# Substitutions in a minibinder against a SWIM zinc finger

The target is a SWIM zinc finger from Bacillota.

Target sequence: MGIVDISSHKSVWRGLEYYKQNKVVSYKENKDGTYEGIVEGSGNENYRVHLDMAHPRKSTCNCPMADGRMVICKHIVAVSFCVDESEAERFKNEKTRYSSEEDERRSKKYDKYIRYARSLPKSALCEAYAEIMVELDELKLKSK

Starting binder: QKFNLSDEEEEELEEMFEENLVELFLAKDDLLENSDDDDVKEKVKDTLDDAKENWDFMLEFFS

Here is the predicted structure of the unmutated complex.
Amino acid sequence: MGIVDISSHKSVWRGLEYYKQNKVVSYKENKDGTYEGIVEGSGNENYRVHLDMAHPRKSTCNCPMADGRMVICKHIVAVSFCVDESEAERFKNEKTRYSSEEDERRSKKYDKYIRYARSLPKSALCEAYAEIMVELDELKLKSK
Amino acid sequence: QKFNLSDEEEEELEEMFEENLVELFLAKDDLLENSDDDDVKEKVKDTLDDAKENWDFMLEFFS
Repeated sequence: MGIVDISSHKSVWRGLEYYKQNKVVSYKENKDGTYEGIVEGSGNENYRVHLDMAHPRKSTCNCPMADGRMVICKHIVAVSFCVDESEAERFKNEKTRYSSEEDERRSKKYDKYIRYARSLPKSALCEAYAEIMVELDELKLKSK
Repeated sequence: QKFNLSDEEEEELEEMFEENLVELFLAKDDLLENSDDDDVKEKVKDTLDDAKENWDFMLEFFS
């Protein structure tokens, strides 16, 4: 499971935007195979990324969104695209195509659900999130 | 105060939480439609694990 598989859709596309704009100032590979990266922020601040391609959830960034949290922000994604340029190219192509009826059907489901989620007040969003997590736990138990 | 986020960063996080909810709805659909598929079960497990990791942050952000 790679970085883009555990990141939100918007963080992936915003990370791709940062990669294309050359916001990744530098990166280097560590001896253990992880990477360090420096990414420009929007306000003349640079953020430090630790990227672990083998254990993506261990990746970190000191930006206000991700610091001290398990959040795969656009800065982490941007560094990952520098490390794996073929994945960046794949995402450029994937964004611009609907190649099958299955892709179109899934995209329509996404659009329906995102419209619903955006319509919710913040407290209802939290309640819906909690309810679906409980429901998924229960479905997983039944399917074992 | 807690997060020291710009308005743009707050909007990005709100959008991320909305998208995370959608990913959970899609995971439920996938599991119900493909209940015997081990690859689907694994993807749903990963989606749920990520959601649980972000839950405390989401509660704090919207508090």

Every structure and every effect on binding described here is predicted by computation, not measured.

## The helix faces around target Y113 and Y129

Benchmarked against the starting design, the E18F/A51F mutant ranks about equally for predicted binding. In binder helix 1, F18 gives up a salt bridge to target R118 but still lies against it, and adds target A117 and L125. In helix 2, F51 stays against target Y129 but loses its backbone hydrogen bond there and its contact with target M133. Gains and losses may cancel, and neither substitution is kept.

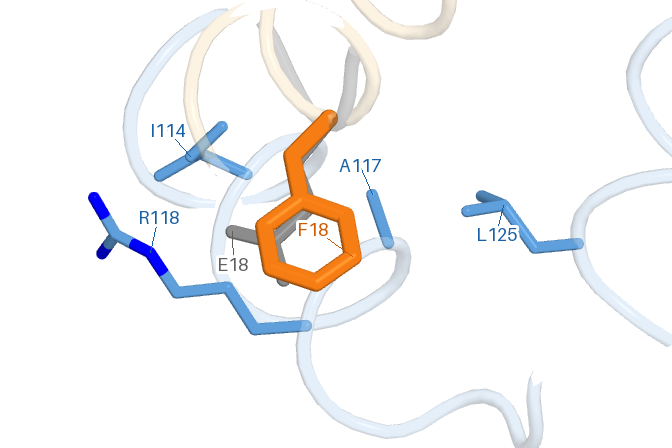
E18F near target I114, A117, R118 and L125, with the old side chain gray, the new one orange and target residues blue. Here and below, any dashes link polar atoms that lie close in one sampled model; some don't hold up in repeat predictions, and the text doesn't count them.

For N20T with D46E, the predicted effect on binding is neutral. Binder position 20 loses its contact with target Y129, and position 46, which only grazed target R57, has no steady partner. Neither contact appears essential here, and the starting sequence remains the working design.

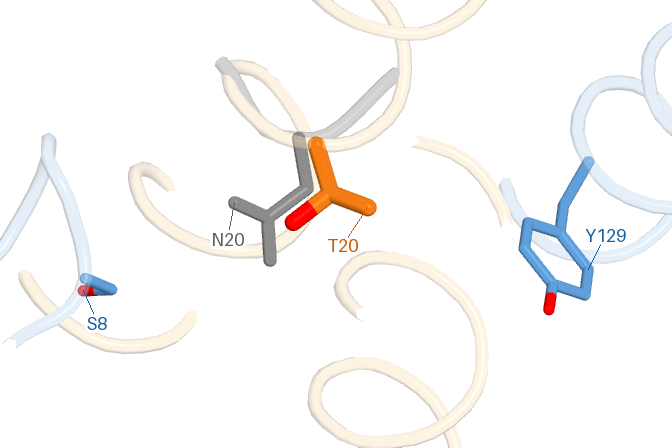
N20T with target S8 and Y129.

If the binder is given F25M and D50Y, it is expected to bind better. The flexible M25 meets the same target residues as the phenylalanine: Y113, Y116 and I132. In helix 2, Y50 replaces a salt bridge to target R57 with packing, and elsewhere binder M16 gains target V71. Better nonpolar fit may explain the gain, though neither substitution is tested alone. Both enter the working design.

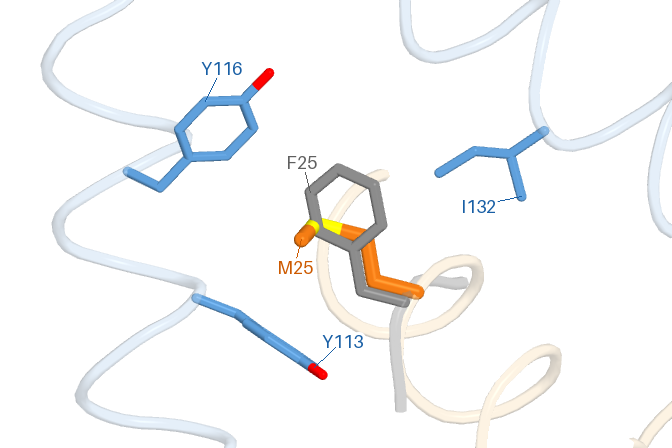
F25M among target Y113, Y116 and I132.

Against this working design, the L48K/N54D mutant ranks lower for predicted binding. In helix 2, K48 forms a salt bridge with target D137 but leaves target M133, while D54 trades a hydrogen bond to the target M70 backbone for one to Y129. The new polar contacts may not repay the cost of placing charges beside nonpolar surface.

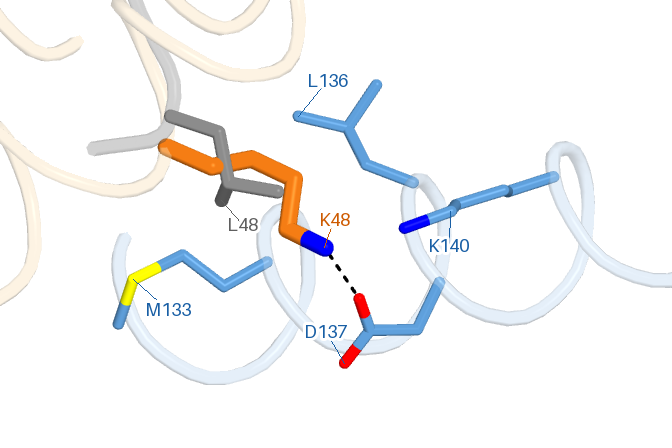
L48K beside target M133, L136, D137 and K140.

For E15D with F17D, both in helix 1, the prediction is unfavorable. The shorter D15 keeps a salt bridge to target K10 but no longer reaches R14. D17 pairs with target K122, replacing a ring that only brushed target L125. Lost reach and lost hydrophobic bulk could both contribute, as could aspartate's poor helix propensity.

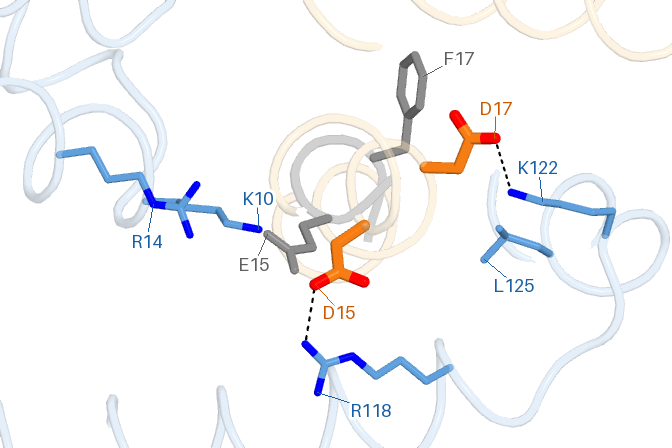
E15D and F17D with target K10, R14, R118, K122 and L125.

## The helix ends and loops

With L32I and W55F, the binder is expected to bind much as before. I32 retains the contact with target L139, and F55 still covers target Y129, A130 and M133, though not C126. Similar hydrophobic side chains seem to serve at both sites. The working design is unchanged.

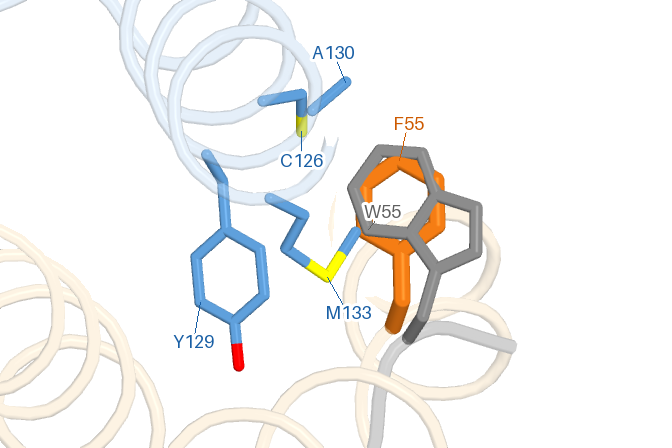
W55F against target C126, Y129, A130 and M133.

The N4S/L59M mutant ranks about level with the working design in predicted binding. Binder loop position 4 only skims target P64 with either side chain, and M59 rests on target C126 as the leucine did. Neither substitution is carried forward.

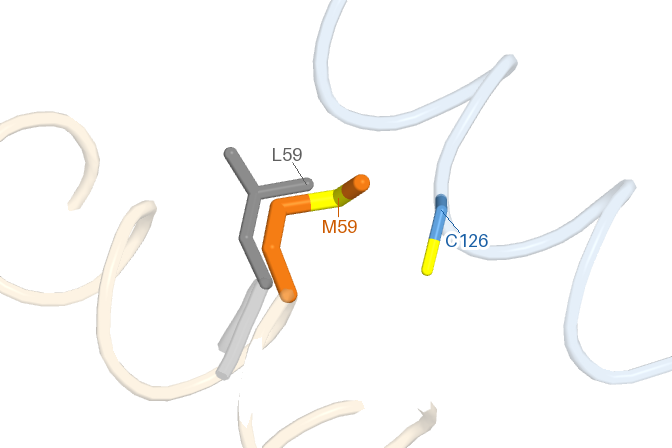
L59M next to target C126.

The computed call on L5K with L31K is unfavorable. In the binder's N-terminal loop, K5 loses the leucine's hold on target P64 and M65. Late in helix 1, K31 keeps target L139 but loses K140, a like charge. Lost hydrophobic packing and charge repulsion are both plausible causes.

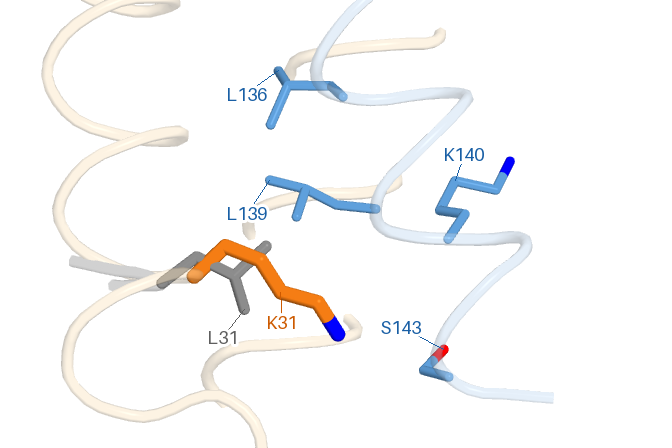
L31K near target L136, L139, K140 and S143.

Given E15Y and D36P, the binder is predicted to bind about the same. Y15 gives up salt bridges to target K10 and R14 but lies against target K10, I114 and R118, and binder E8 picks up R14, which may compensate. Loop position 36 has no lasting target contact before or after. The pair is not kept.

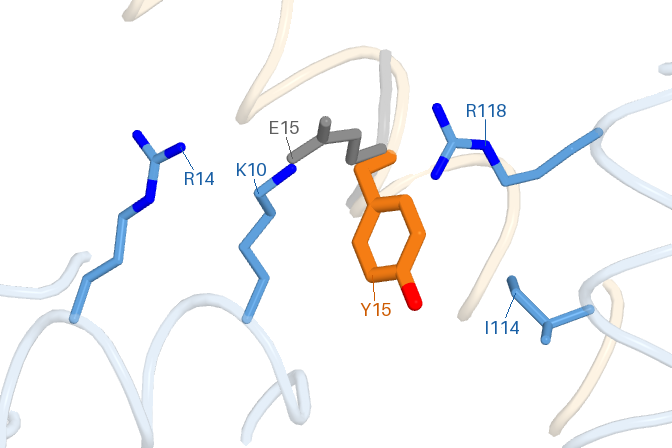
E15Y with target K10, R14, I114 and R118.

## Helix 1 and the patch around target L125

Compared with the working design, the M16E/L24F mutant ranks lower for predicted binding. E16 exchanges nonpolar contact with target V71 for hydrogen bonds to target S8 and S11. F24 keeps target Y129 and I132 but loses M133, and neighboring binder M25 comes off I132. The charge may suit its site poorly, or the ring may disturb a fit made by leucine.

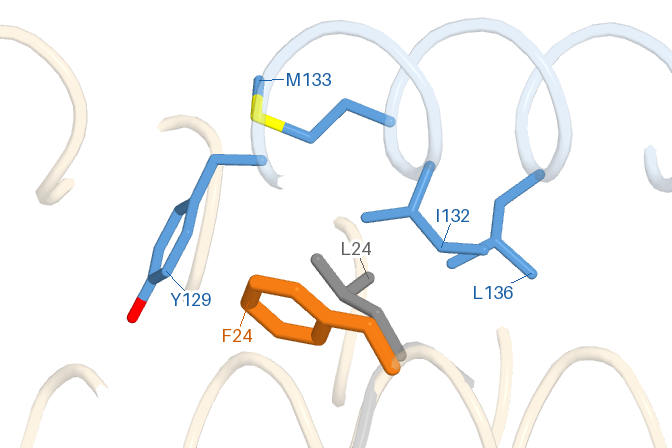
L24F among target Y129, I132, M133 and L136.

For E18N with N20T, the predicted effect is unfavorable. N18 stays against target A117 and R118 without the salt bridge, and T20 still touches target Y129. Binder E15 shifts its salt bridge from target K10 to R118. Earlier mutants tolerate both T20 and loss of the bridge at position 18, so the contacts do not clearly explain this result.

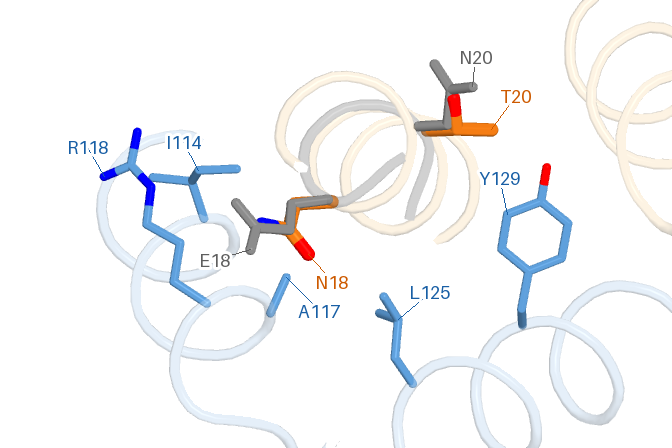
E18N and N20T with target I114, A117, R118, L125 and Y129.

If the binder receives E12K and L24A, it is expected to bind worse. Reversing the charge at position 12 removes salt bridges to target R14 and K74 and puts a positive group near K74. The small A24 reaches only target I132, leaving Y129 and M133. Either change could account for the decline.

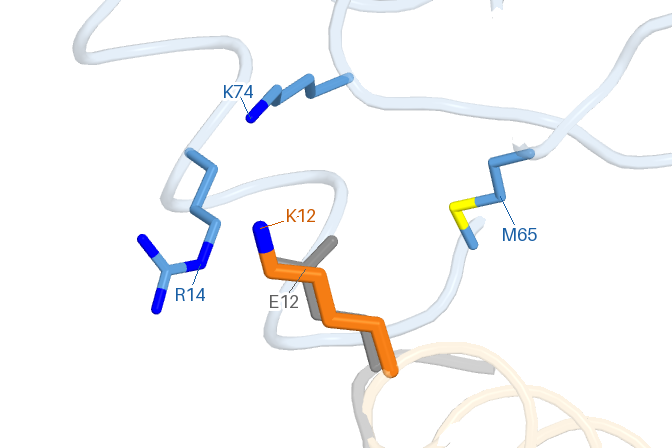
E12K near target R14, M65 and K74.

The E18A/F62Y mutant ranks about equally with the working design for predicted binding, and is not kept. A18 loses the bridge to target R118 and makes only glancing contacts, again suggesting that this bridge is dispensable. At the end of helix 2, Y62 preserves the ring's contacts with target K122, L125 and C126.

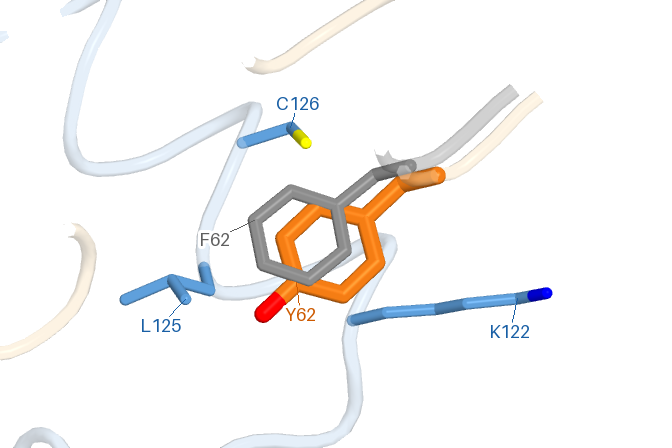
F62Y against target K122, L125 and C126.

## The target's N-terminal segment and the interface rim

For E23K with E53D, the computed call is strongly favorable. Binder E23 scarcely reached target Y110, whereas K23 hydrogen-bonds to the backbone of target D5, I6 and S7, whose carbonyl oxygens suit a lysine's amino group. D53 keeps target M70 and adds a salt bridge to R57, although binder Y50 loses its packing on that arginine. Binder E8 and E11 also gain bridges to target R14 and K10, respectively. These polar links plausibly drive the gain, but the two substitutions cannot be separated. Both join the working design.

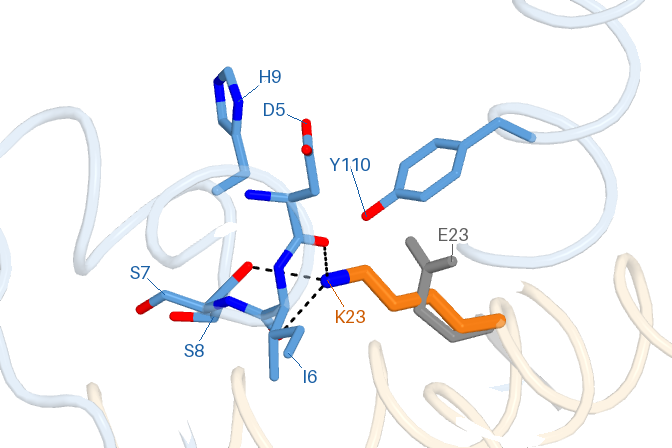
E23K with target D5, I6, S7, S8, H9 and Y110.

With N20T and F62L, the binder is predicted to bind far worse than this working design. T20 touches target Y129 but lacks the hydrogen bond that N20 now makes, and L62 no longer reaches target L125. Since N20T appears earlier in a neutral mutant, the cost may lie in the lost ring, or in a hydrogen bond absent from the starting design.

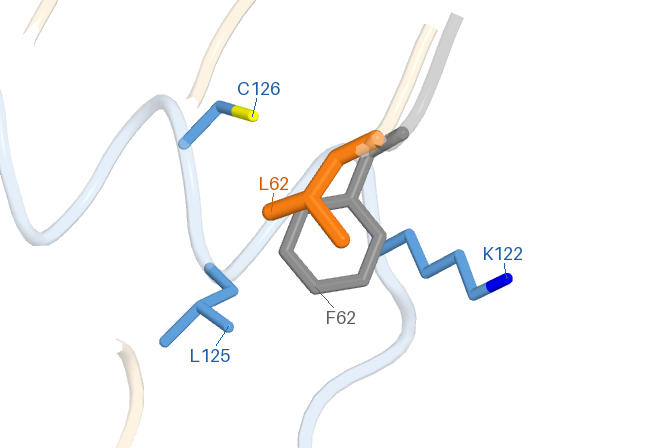
F62L beside target K122, L125 and C126.

Benchmarked against the working design, the L5R/E19V mutant ranks far lower for predicted binding. R5 holds target P64 but loses M65. V19 touches only target S8, giving up glutamate's hydrogen bonds to the target H9 backbone and to Y110. The bridges from binder E8 and E11 also disappear, suggesting a wider loosening along helix 1.

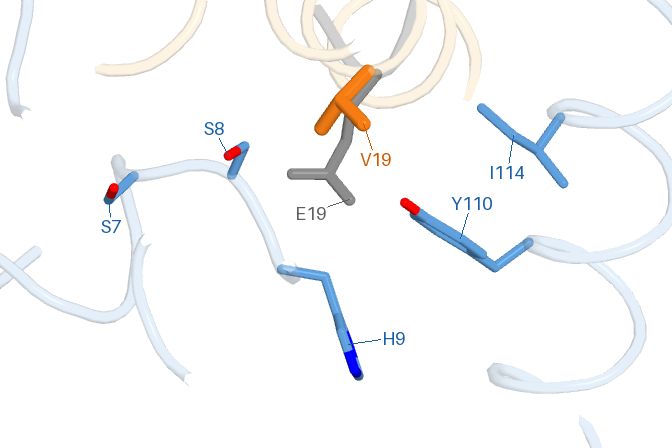
E19V with target S7, S8, H9, Y110 and I114.

For E9Q with K52R, the prediction is unfavorable. Q9 still meets target M65, and R52 keeps the salt bridge to target D137 but loses contact with M133. Bridges from binder E11 to target K10 and from binder E12 to target K74 are lost as well. Reduced negative charge near this basic patch, or poorer packing by the arginine, may be responsible.

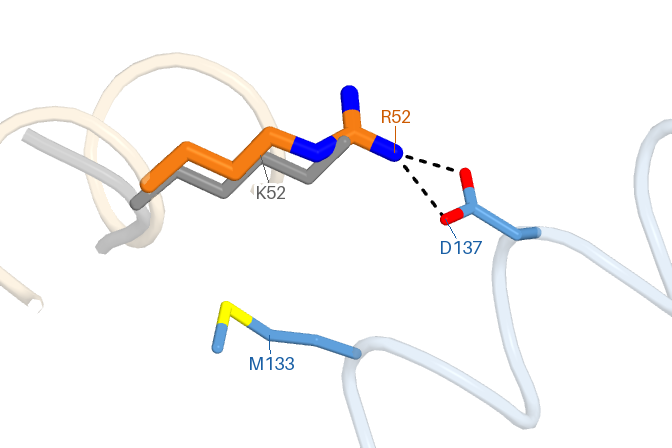
K52R near target M133 and D137.

## The complete interface

The best design carries E23K, F25M, D50Y and E53D, and is predicted to bind far better than the starting binder.

Final binder: QKFNLSDEEEEELEEMFEENLVKLMLAKDDLLENSDDDDVKEKVKDTLDYAKDNWDFMLEFFS

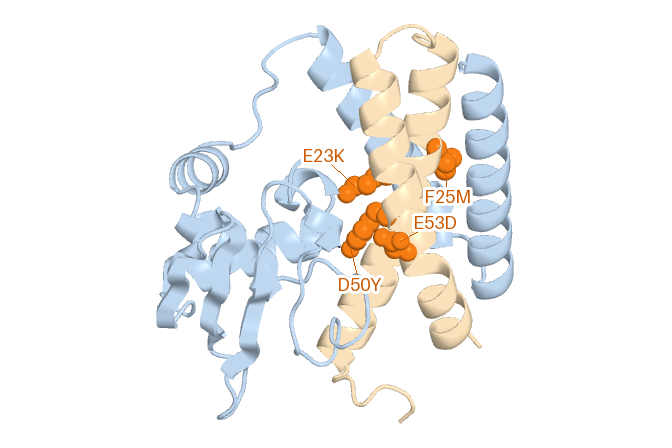
The final complex, with the target pale blue, the binder pale orange and side chains that differ from the start as orange spheres.

The predictions favor a hydrophobic binder face, formed by L21, V22, L24, M25, L48, W55, M58 and F62, against the target's helical surface from Y110 to L136. Aromatic exchanges are tolerated at binder positions 55 and 62. Binder L5 covers target P64 and M65, binder M16 meets target V71, and binder Y50 lies against target I6, M70 and I72.

Around this face, the predictions favor matched polar groups: lysine at binder position 23 for the target backbone at D5 to S7, aspartate at 53 for target R57, and glutamate at 19 for target H9 and Y110. Asparagine at 20 serves target Y129, and acidic residues early in helix 1, including E12, face target K10, R14 and K74.

Because substitutions come in pairs, the cautions are inferences. The predictions argue against charges at binder positions 5, 16, 31 and 48, a positive residue at 12, a much smaller or larger side chain at 24, and loss of the hydrogen bonds at 19 or the ring at 62. Mutants that trade a hydrophobic side chain for a new salt bridge also fare worse in predicted binding.